Reading a series of minibinder variants against a DUF600 protein

The target is a DUF600 domain-containing protein from Vibrionaceae.

Target sequence: MNHTQDPQEIYEKIGQLIWSIFPDNGLEAYFYMQIYKTSTEKVYNWLTENGDKARYGFGDAPYNVYDKIEEQLKVLQQHEIFKKEPWTHCKVTVTDEGKLTINFAYIENENSWPGLYMRGVSELTVEEADEYGIPYEDWVKQQNKKAKA

Starting minibinder sequence: MSFEEDLEKLLAKAEELKARLEEYKGDPEEARRFYQRFSDYIRSVGESDDIDEEEVEAALREVDEELDRILNR

The predicted pose of the binder on its target:
Amino acid sequence: MNHTQDPQEIYEKIGQLIWSIFPDNGLEAYFYMQIYKTSTEKVYNWLTENGDKARYGFGDAPYNVYDKIEEQLKVLQQHEIFKKEPWTHCKVTVTDEGKLTINFAYIENENSWPGLYMRGVSELTVEEADEYGIPYEDWVKQQNKKAKA
Amino acid sequence: MSFEEDLEKLLAKAEELKARLEEYKGDPEEARRFYQRFSDYIRSVGESDDIDEEEVEAALREVDEELDRILNR
Repeated sequence: MNHTQDPQEIYEKIGQLIWSIFPDNGLEAYFYMQIYKTSTEKVYNWLTENGDKARYGFGDAPYNVYDKIEEQLKVLQQHEIFKKEPWTHCKVTVTDEGKLTINFAYIENENSWPGLYMRGVSELTVEEADEYGIPYEDWVKQQNKKAKA
Repeated sequence: MSFEEDLEKLLAKAEELKARLEEYKGDPEEARRFYQRFSDYIRSVGESDDIDEEEVEAALREVDEELDRILNR
């Protein structure tokens, strides 16, 4: 018998963790993560019932919960089901009805938004930026800054 | 202040923070975690496309305060 954690159990744990911090007036919560060998980046935003995007202020986030989600996503990334289909980025979406969806992308370069600007390099295509959940307008602004630099 | 100018202030602070923390002699994991949290915050600002001058000033102040605590430990 294989004692490797079932991917469904990982999905359920991630869902429980995001649900534990699901905002009272939220329609959808989004947990974005980038995982490379030497770096990670994680972002949590949610869509309010009024259609606005909301976030925590710096220092206000439930970092302990983020760390637990990151741990589960790192386990998932190394899972055998992704051996031939690796990923570096994911977007976890949880709805106010408790539905969980995870979208994955493989981005060969260690790029993160807005870390791309800090390094002076952006390698993301508009399709990759859309899949990663980067607003098109922000992607365009970064491309303009890269061209100017 | 426009969104672009606010984001640029945060990015400039991130560059400063990275440089200051590279010289930190204490626990390198603590420095890495602090930088990561600020970098993550900046990205969340980009995703929400909404920040104002008051929030920028508060974030910059909190970063400076935490940096002082780390460097003076």

All structures and effects on binding described here are a prediction model's estimates, presumably reasonable ones, and none has been measured.

Step 1. What happens when the starting binder takes the substitution D49->Y, in the loop between helices 2 and 3?

Result: Computed binding goes down sharply, and the starting design remains the current lead. D49 has no lasting contact with the target, yet the tyrosine variant cannot be placed reliably. The contacts do not explain this; perhaps the loop needs a small or acidic residue here.

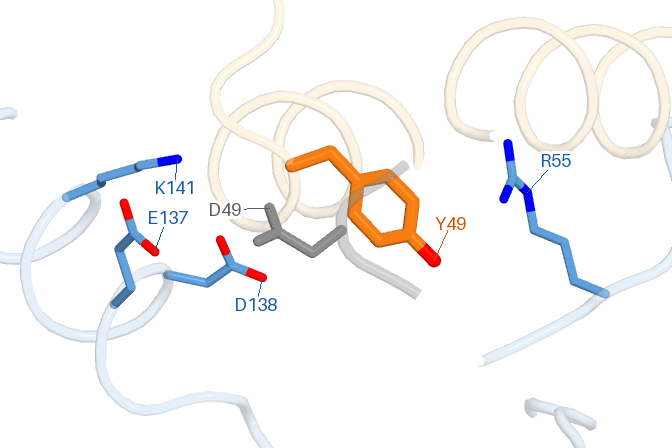
D49->Y overlaid on the earlier pose, with the old side chain gray, the new one orange, and target R55, E137, D138 and K141 blue. Here and below, any dashes link polar atoms that lie close in one sampled model; the text counts only contacts that most of the models share.

Step 2. How does the binder fare with E47->F, which trades an acid on helix 2 for an aromatic ring?

Result: It comes out ahead in the prediction and becomes the current lead. The glutamate rests against target Y32 alone, while phenylalanine reaches both Y32 and V43. These two strand residues offer a largely nonpolar surface, which probably suits a broad ring better than a carboxylate.

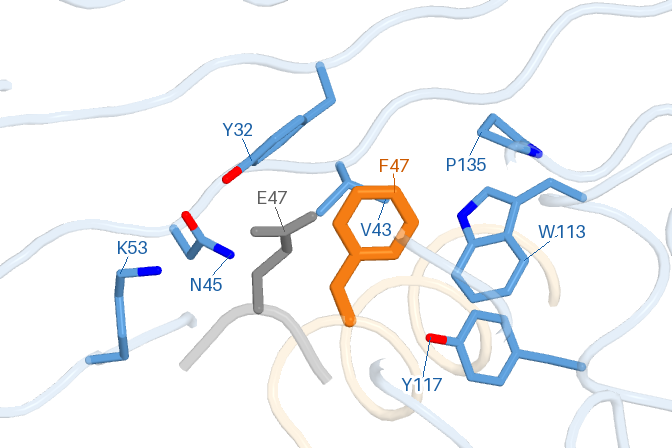
E47->F among target residues including Y32, V43, W113 and Y117.

Step 3. What comes of V45->A/S48->T, two modest changes of size near the end of helix 2?

Result: The pair is predicted to diminish binding and is dropped. V45 leans on target R55, which alanine only grazes. T48 keeps the serine's hydrogen bond to R55 and also presses against target N45, K53 and R55, but the binder shifts position. Either the lost valine contact or the added threonine bulk could be responsible.

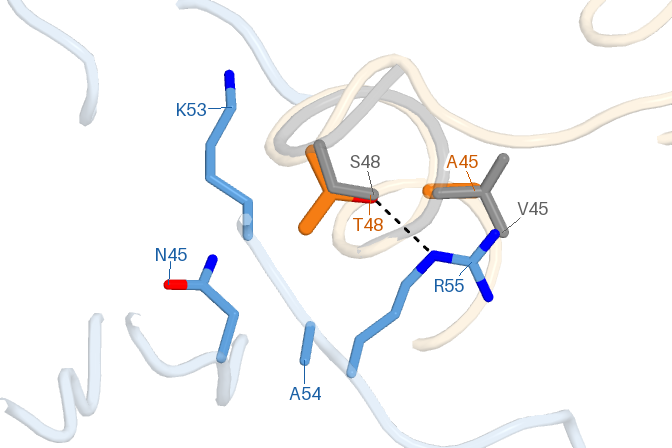
V45->A/S48->T beside target N45, K53, A54 and R55.

Step 4. What is the effect of L7->E/S39->N/V63->E, one substitution in each helix?

Result: This variant is far inferior by the score, and its placement is uncertain. In the current lead, L7 has no regular target partner, S39 just brushes target E41, and V63 sits against target F58. Putting a charge beside that ring may be costly, as may losing two hydrophobic side chains from a small helical bundle, but these effects cannot be separated.

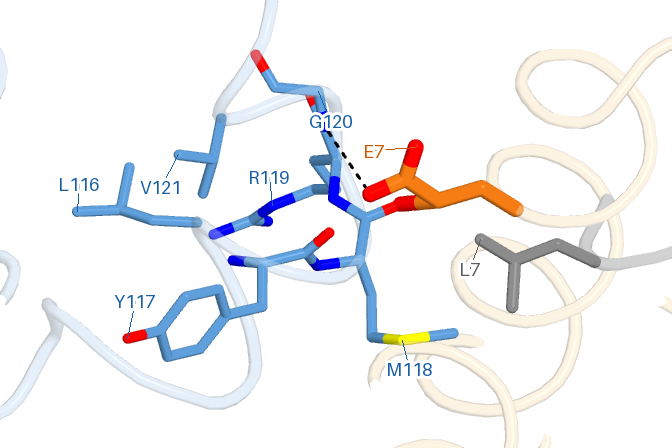
L7->E with the target stretch from L116 to V121.

Step 5. Where does R43->A/G46->A, placing two alanines in helix 2, leave the design?

Result: Computed binding goes up, and both alanines join F47 in the current lead. R43 forms a salt bridge with target E41 and touches target V43; A43 keeps only a packing contact with E41. A46 meets target Y117, where glycine had no consistent partner. That contact and alanine's preference for helices may outweigh the lost salt bridge, though neither substitution is tested alone.

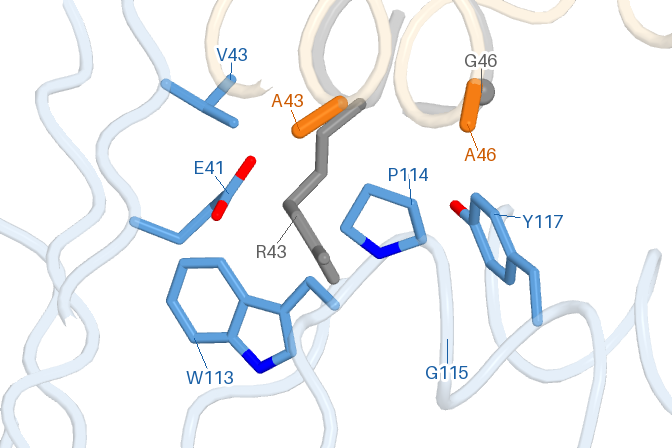
R43->A/G46->A near target E41, V43, P114 and Y117.

Step 6. Does lengthening an acid on helix 2, with D40->E, make a difference?

Result: The prediction is essentially unchanged, so D40 stays. Both acids form a salt bridge with target K42 and a hydrogen bond to its backbone, which suggests that the carboxylate matters more than its reach. Elsewhere, binder F34 gains contact with target F58, while binder A43 loses touch with target E41.

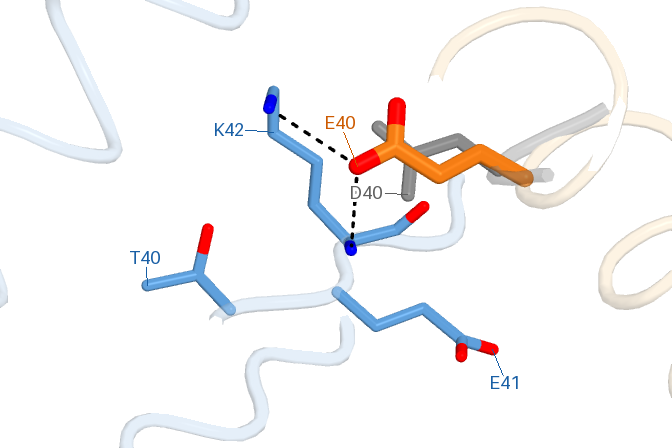
D40->E next to target T40, E41 and K42.

Step 7. How does the complex respond to Q36->H/D40->Y/E55->Q, spread over helices 2 and 3?

Result: The set is predicted to destabilize it greatly. H36 loses the glutamine's hydrogen bond to the backbone of target T40. Y40 lies against target E41 and K42 without the aspartate's hydrogen bonds or salt bridge, and Q55 gives up the salt bridge to target R55. The binder moves, so that its F34 and A59 meet target F58 in place of V63. The new packing apparently cannot replace the polar links.

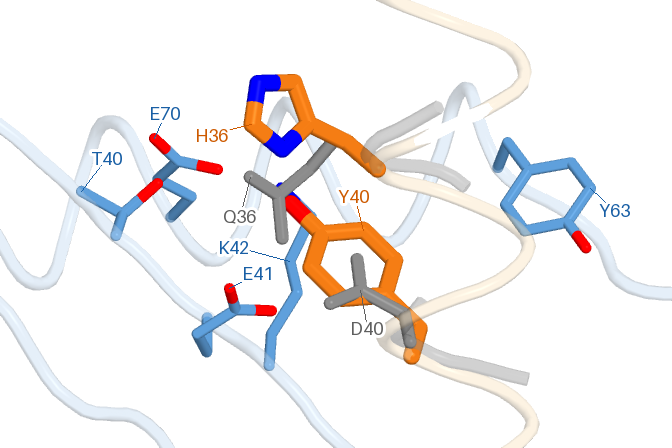
Q36->H/D40->Y with target T40, E41, K42, Y63 and E70.

Step 8. What if F47->R puts a long, positively charged side chain in place of the ring on helix 2?

Result: The two designs are about level by the score, and F47 is retained. Arginine still covers target Y32 and V43, and touches W113 instead of Y117; binder D40 also settles against target K42. Arginine's long stem and flat tip can probably stand in for a ring, so position 47 seems to need coverage of this patch more than aromaticity.

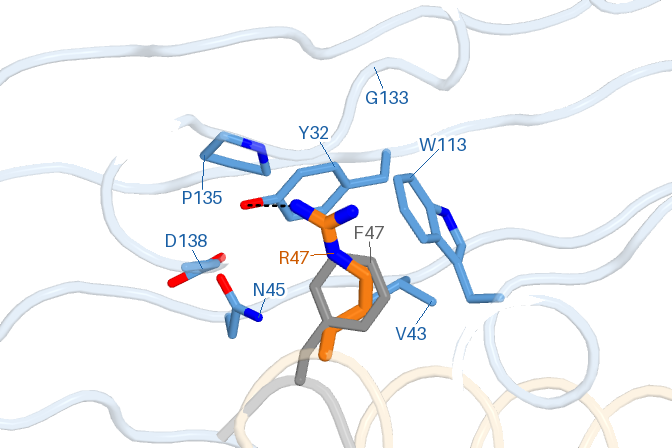
F47->R alongside target Y32, V43, N45 and W113.

Step 9. What follows from L7->F/D40->R, an aromatic ring in helix 1 and a charge reversal in helix 2?

Result: The variant falls far behind in the prediction, with no dependable binding position. L7 only skims target M118, whereas D40 is paired with target K42. An arginine facing that lysine is the likelier cause, although F7 could contribute.

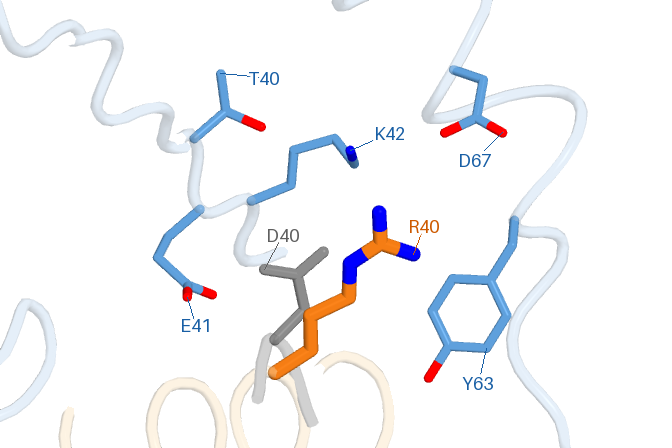
D40->R with target T40, E41, K42, Y63 and D67.

Step 10. How does F3->W/R37->N, in helices 1 and 2, compare with the current lead?

Result: Computed binding holds about steady, and neither substitution is kept. F3 hardly reaches the target, while W3 rests on target Y117; N37 stays against target Y63, as the arginine did. Binder R33 gains a salt bridge to target D67, and binder F34 and D40 gain packing with target F58 and K42, respectively. Binder D50, however, loses its backbone hydrogen bond to target R55. The changes may simply cancel.

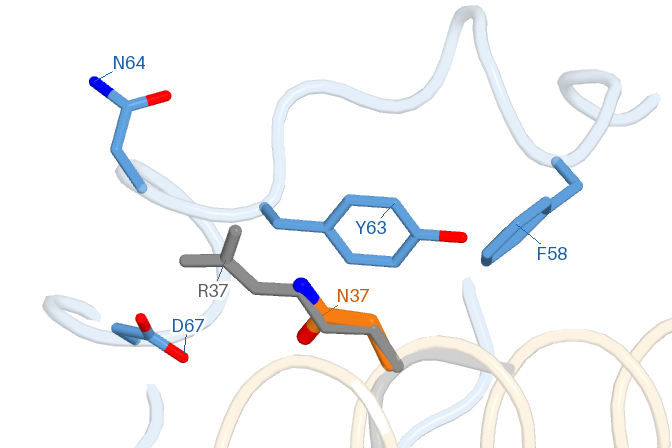
R37->N near target F58, Y63, N64 and D67.

Step 11. What do two adjacent arginines, F47->R/S48->R, do at the end of helix 2?

Result: They are predicted to diminish binding severely. R47 still lies on target Y32 and V43, but R48 loses the serine's hydrogen bond to target R55 and finds no steady partner. Extra packing by binder F34, D40 and S44 does not make up for it. Since F47->R alone was neutral in step 8, the evidence points to S48->R, perhaps because it brings bulk and positive charge close to a target arginine.

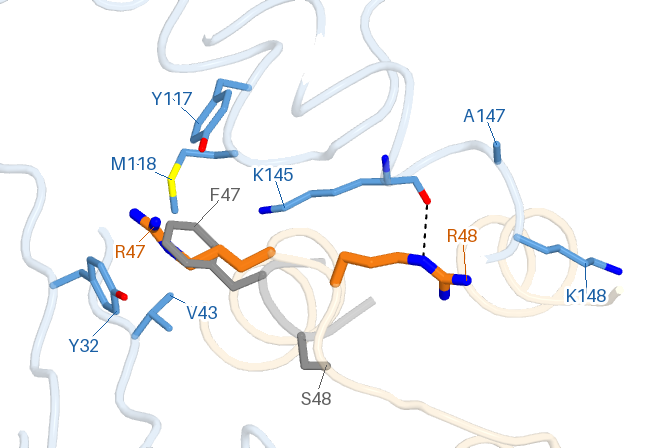
F47->R/S48->R with target Y32, V43, Y117, M118 and K145.

Step 12. What happens when D40->A trims the helix 2 aspartate to a methyl group?

Result: The variant is inferior by the score. Alanine touches target K42 but can form neither the salt bridge nor the side-chain hydrogen bond to its backbone, and binder A43 slips off target E41. Read alongside step 6, this single substitution suggests that an acid is useful here despite the like charge of target E41 nearby.

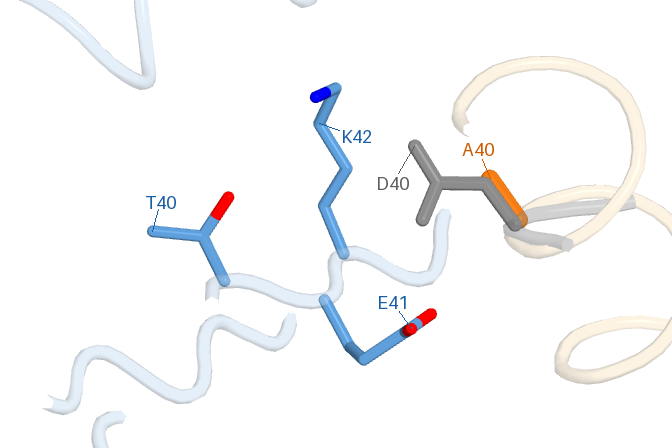
D40->A beside target T40, E41 and K42.

Step 13. How does the design fare with D6->K/Q36->S/S39->H, across helices 1 and 2?

Result: The trio is predicted to boost binding and is carried into the current lead. Position 6 has no persistent target contact before or after. S36 gives up the hydrogen bond to the backbone of target T40 and only brushes K42. H39 lies against target E41, where serine made a hydrogen bond, and binder D40 adds packing with target K42. A closer fit along this strand may help, as may the change in charge, but no one substitution can take the credit.

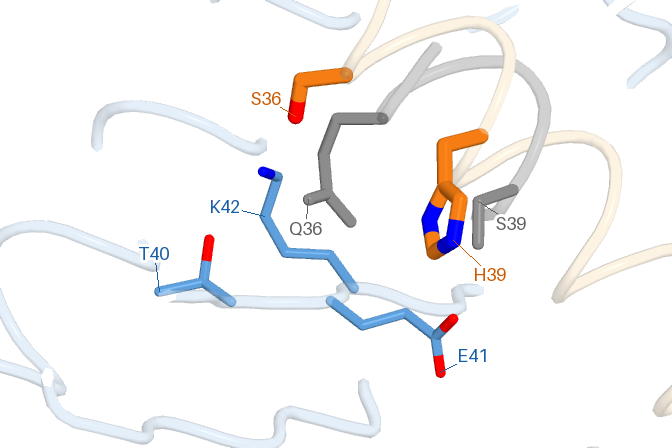
Q36->S/S39->H along target T40, E41 and K42.

Step 14. What is the outcome of R33->Y/S36->E, about a turn apart on helix 2?

Result: Computed binding drops steeply, and the model cannot settle on a placement. The old contacts are faint, R33 with target D67 and S36 with target K42, so they explain little. One possibility is that removing a positive charge and adding a negative one is unfavorable near target E41 and D67.

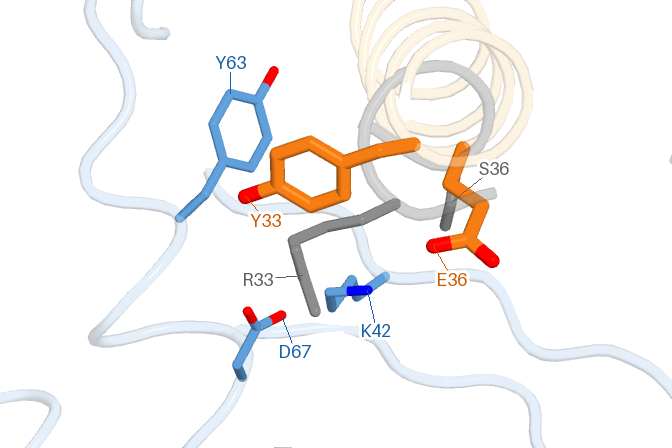
R33->Y/S36->E with target K42, Y63 and D67.

Step 15. What does D40->Q/F47->Y/D49->W do to the binder, altering helix 2 and the following loop?

Result: It leaves the design far behind in the prediction, without a trustworthy pose. Glutamine lacks the charge that pairs D40 with target K42, and tyrosine adds a hydroxyl where F47 meets target Y32, V43 and W113. Tryptophan puts a large ring at position 49, as in step 1. Any of the three might contribute.

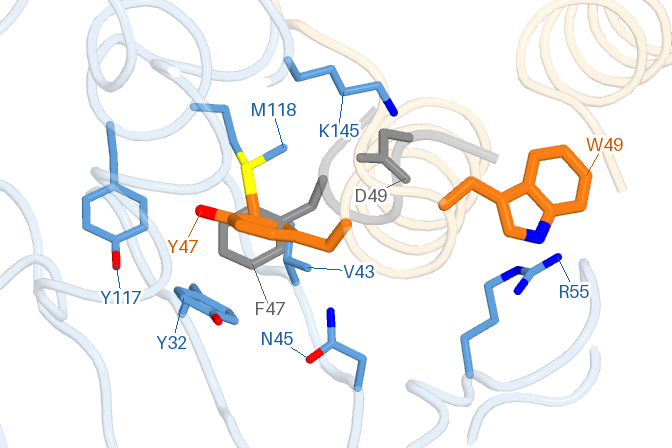
F47->Y/D49->W among target Y32, V43, R55 and Y117.

Step 16. How does R37->K/Y41->G/E62->H, on helices 2 and 3, affect the complex?

Result: A large destabilization is predicted, and the binder's position becomes unclear. All three original residues engage one region of the target: R37 lies on Y63 and pairs with D67, Y41 covers G57 and F58, and E62 touches F58 and hydrogen bonds to the backbone of G59. Glycine is a natural suspect, since it removes a ring and can loosen a helix, but it is not tested separately.

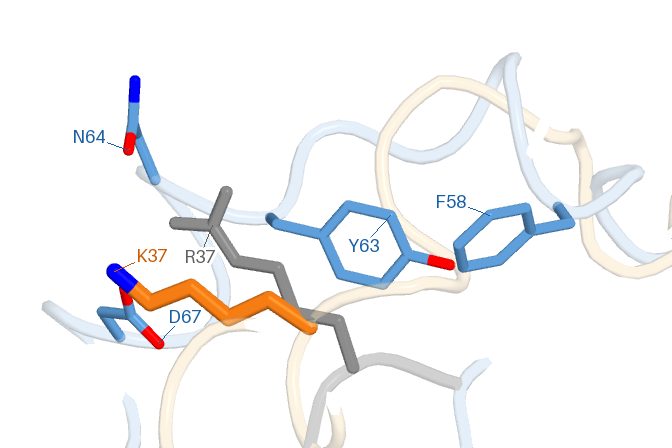
R37->K superimposed on the earlier pose, with target F58, Y63, N64 and D67.

Step 17. What if F38->M/F47->I exchanges two helix 2 rings for other hydrophobic side chains?

Result: The variant is much inferior by the score. Both positions keep their partners, M38 meeting target F58 and I47 meeting target Y32, V43 and W113. But the binder shifts, breaking the salt bridge from R37 to target D67 and the links from D50 and E55 to target R55, while its S44 and E66 gain packing. Side-chain shape may therefore help align polar contacts some distance away.

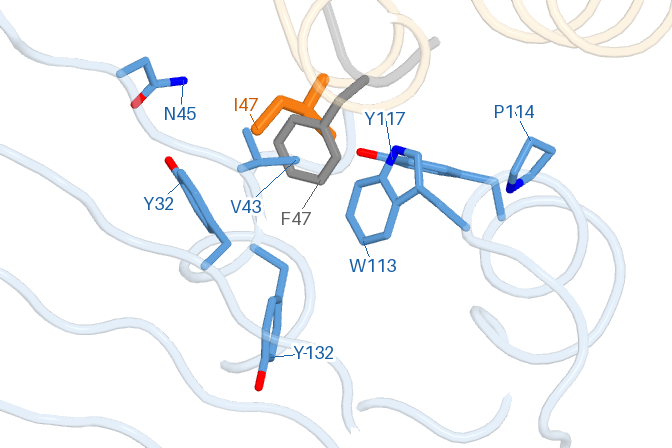
F47->I amid target Y32, V43, W113, P114 and Y117.

Step 18. How is a branched, nonpolar side chain received on helix 2, with D40->I?

Result: Computed binding goes far down, and no reliable arrangement emerges. Isoleucine cannot reproduce the aspartate's salt bridge or hydrogen bond with target K42. Alanine also lacked them but cost less on an earlier lead, so branched bulk beside this polar strand is probably an added burden.

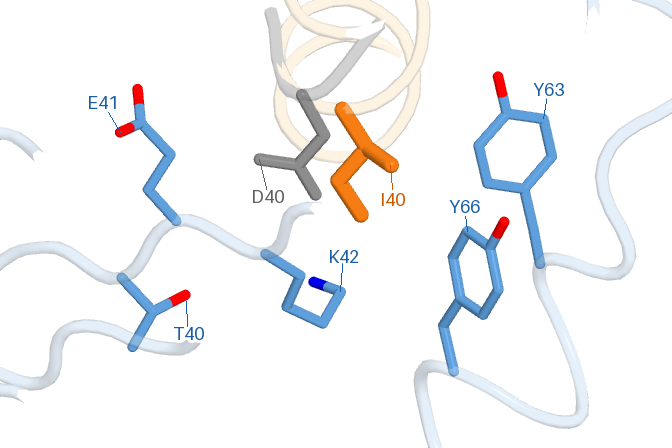
D40->I laid over the earlier pose, with target T40, E41, K42, Y63 and Y66.

Step 19. What comes of rearranging charges on helices 2 and 3 with R33->E/F47->R/E55->R?

Result: The combination is predicted to diminish binding heavily, leaving the pose in doubt. F47->R was tolerated alone on an earlier lead, so the two reversals are the likelier causes. Arginine at binder position 55 would face target R55, replacing a salt bridge with like charges, and E33 would put an acid near target D67.

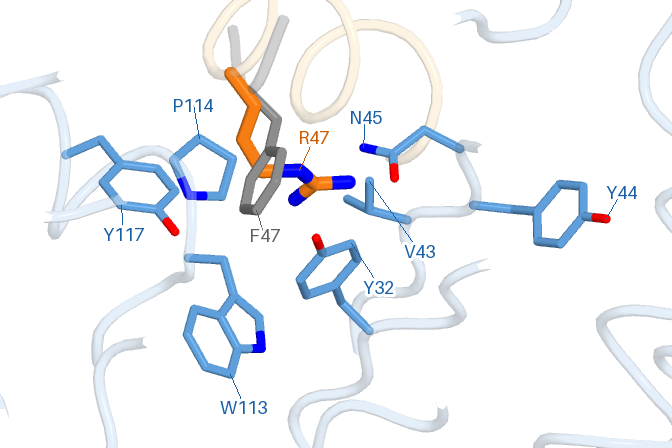
F47->R mapped onto the earlier pose, with target Y32, V43, W113 and Y117.

The best design in the series is the lead from step 13, which is far superior to the start by the score and has a confidently predicted interface. It carries D6->K/Q36->S/S39->H/R43->A/G46->A/E47->F.

Final sequence: MSFEEKLEKLLAKAEELKARLEEYKGDPEEARRFYSRFHDYIASVAFSDDIDEEEVEAALREVDEELDRILNR

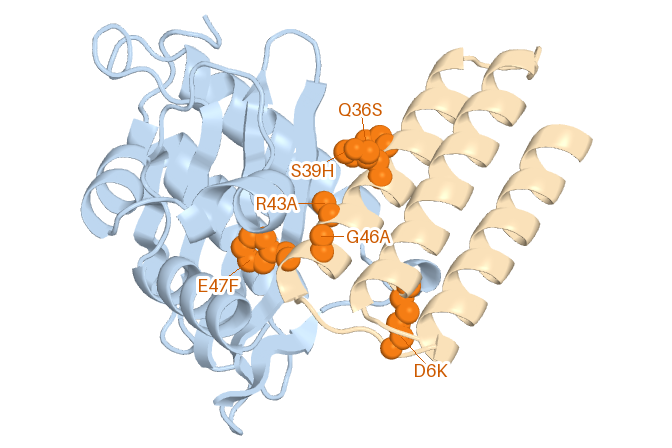
The whole final complex, with the target pale blue, the binder pale orange and the side chains that differ from the start as orange spheres.

The predictions favor a binder that lays helix 2 along the target strand containing E41, K42 and V43. Binder position 40 does best with an acid, aspartate or glutamate, that engages both the charge and the backbone of target K42. Position 47 favors a large side chain over target Y32, V43 and W113, with phenylalanine and arginine about equal. Alanines at 43 and 46 are favored as a pair, and K6, S36 and H39 as a group.

The rest of the modelled interface is supported mainly by combined substitutions, so its preferences are less certain. Target F58 is surrounded by binder F38, Y41, E62 and V63, suggesting a need for rings and other nonpolar surface, while binder R37 spans target Y63 and D67. Target R55 is held by the small hydroxyl side chain of binder S48, the backbone of D50 and the acid E55.

The predictions argue against a nonpolar residue at binder position 40 and a large ring at 49, and probably against arginine at 40, 48 or 55 and the removal of the rings around target F58. They also advise against trading away the polar links to target K42 and R55 for extra packing elsewhere.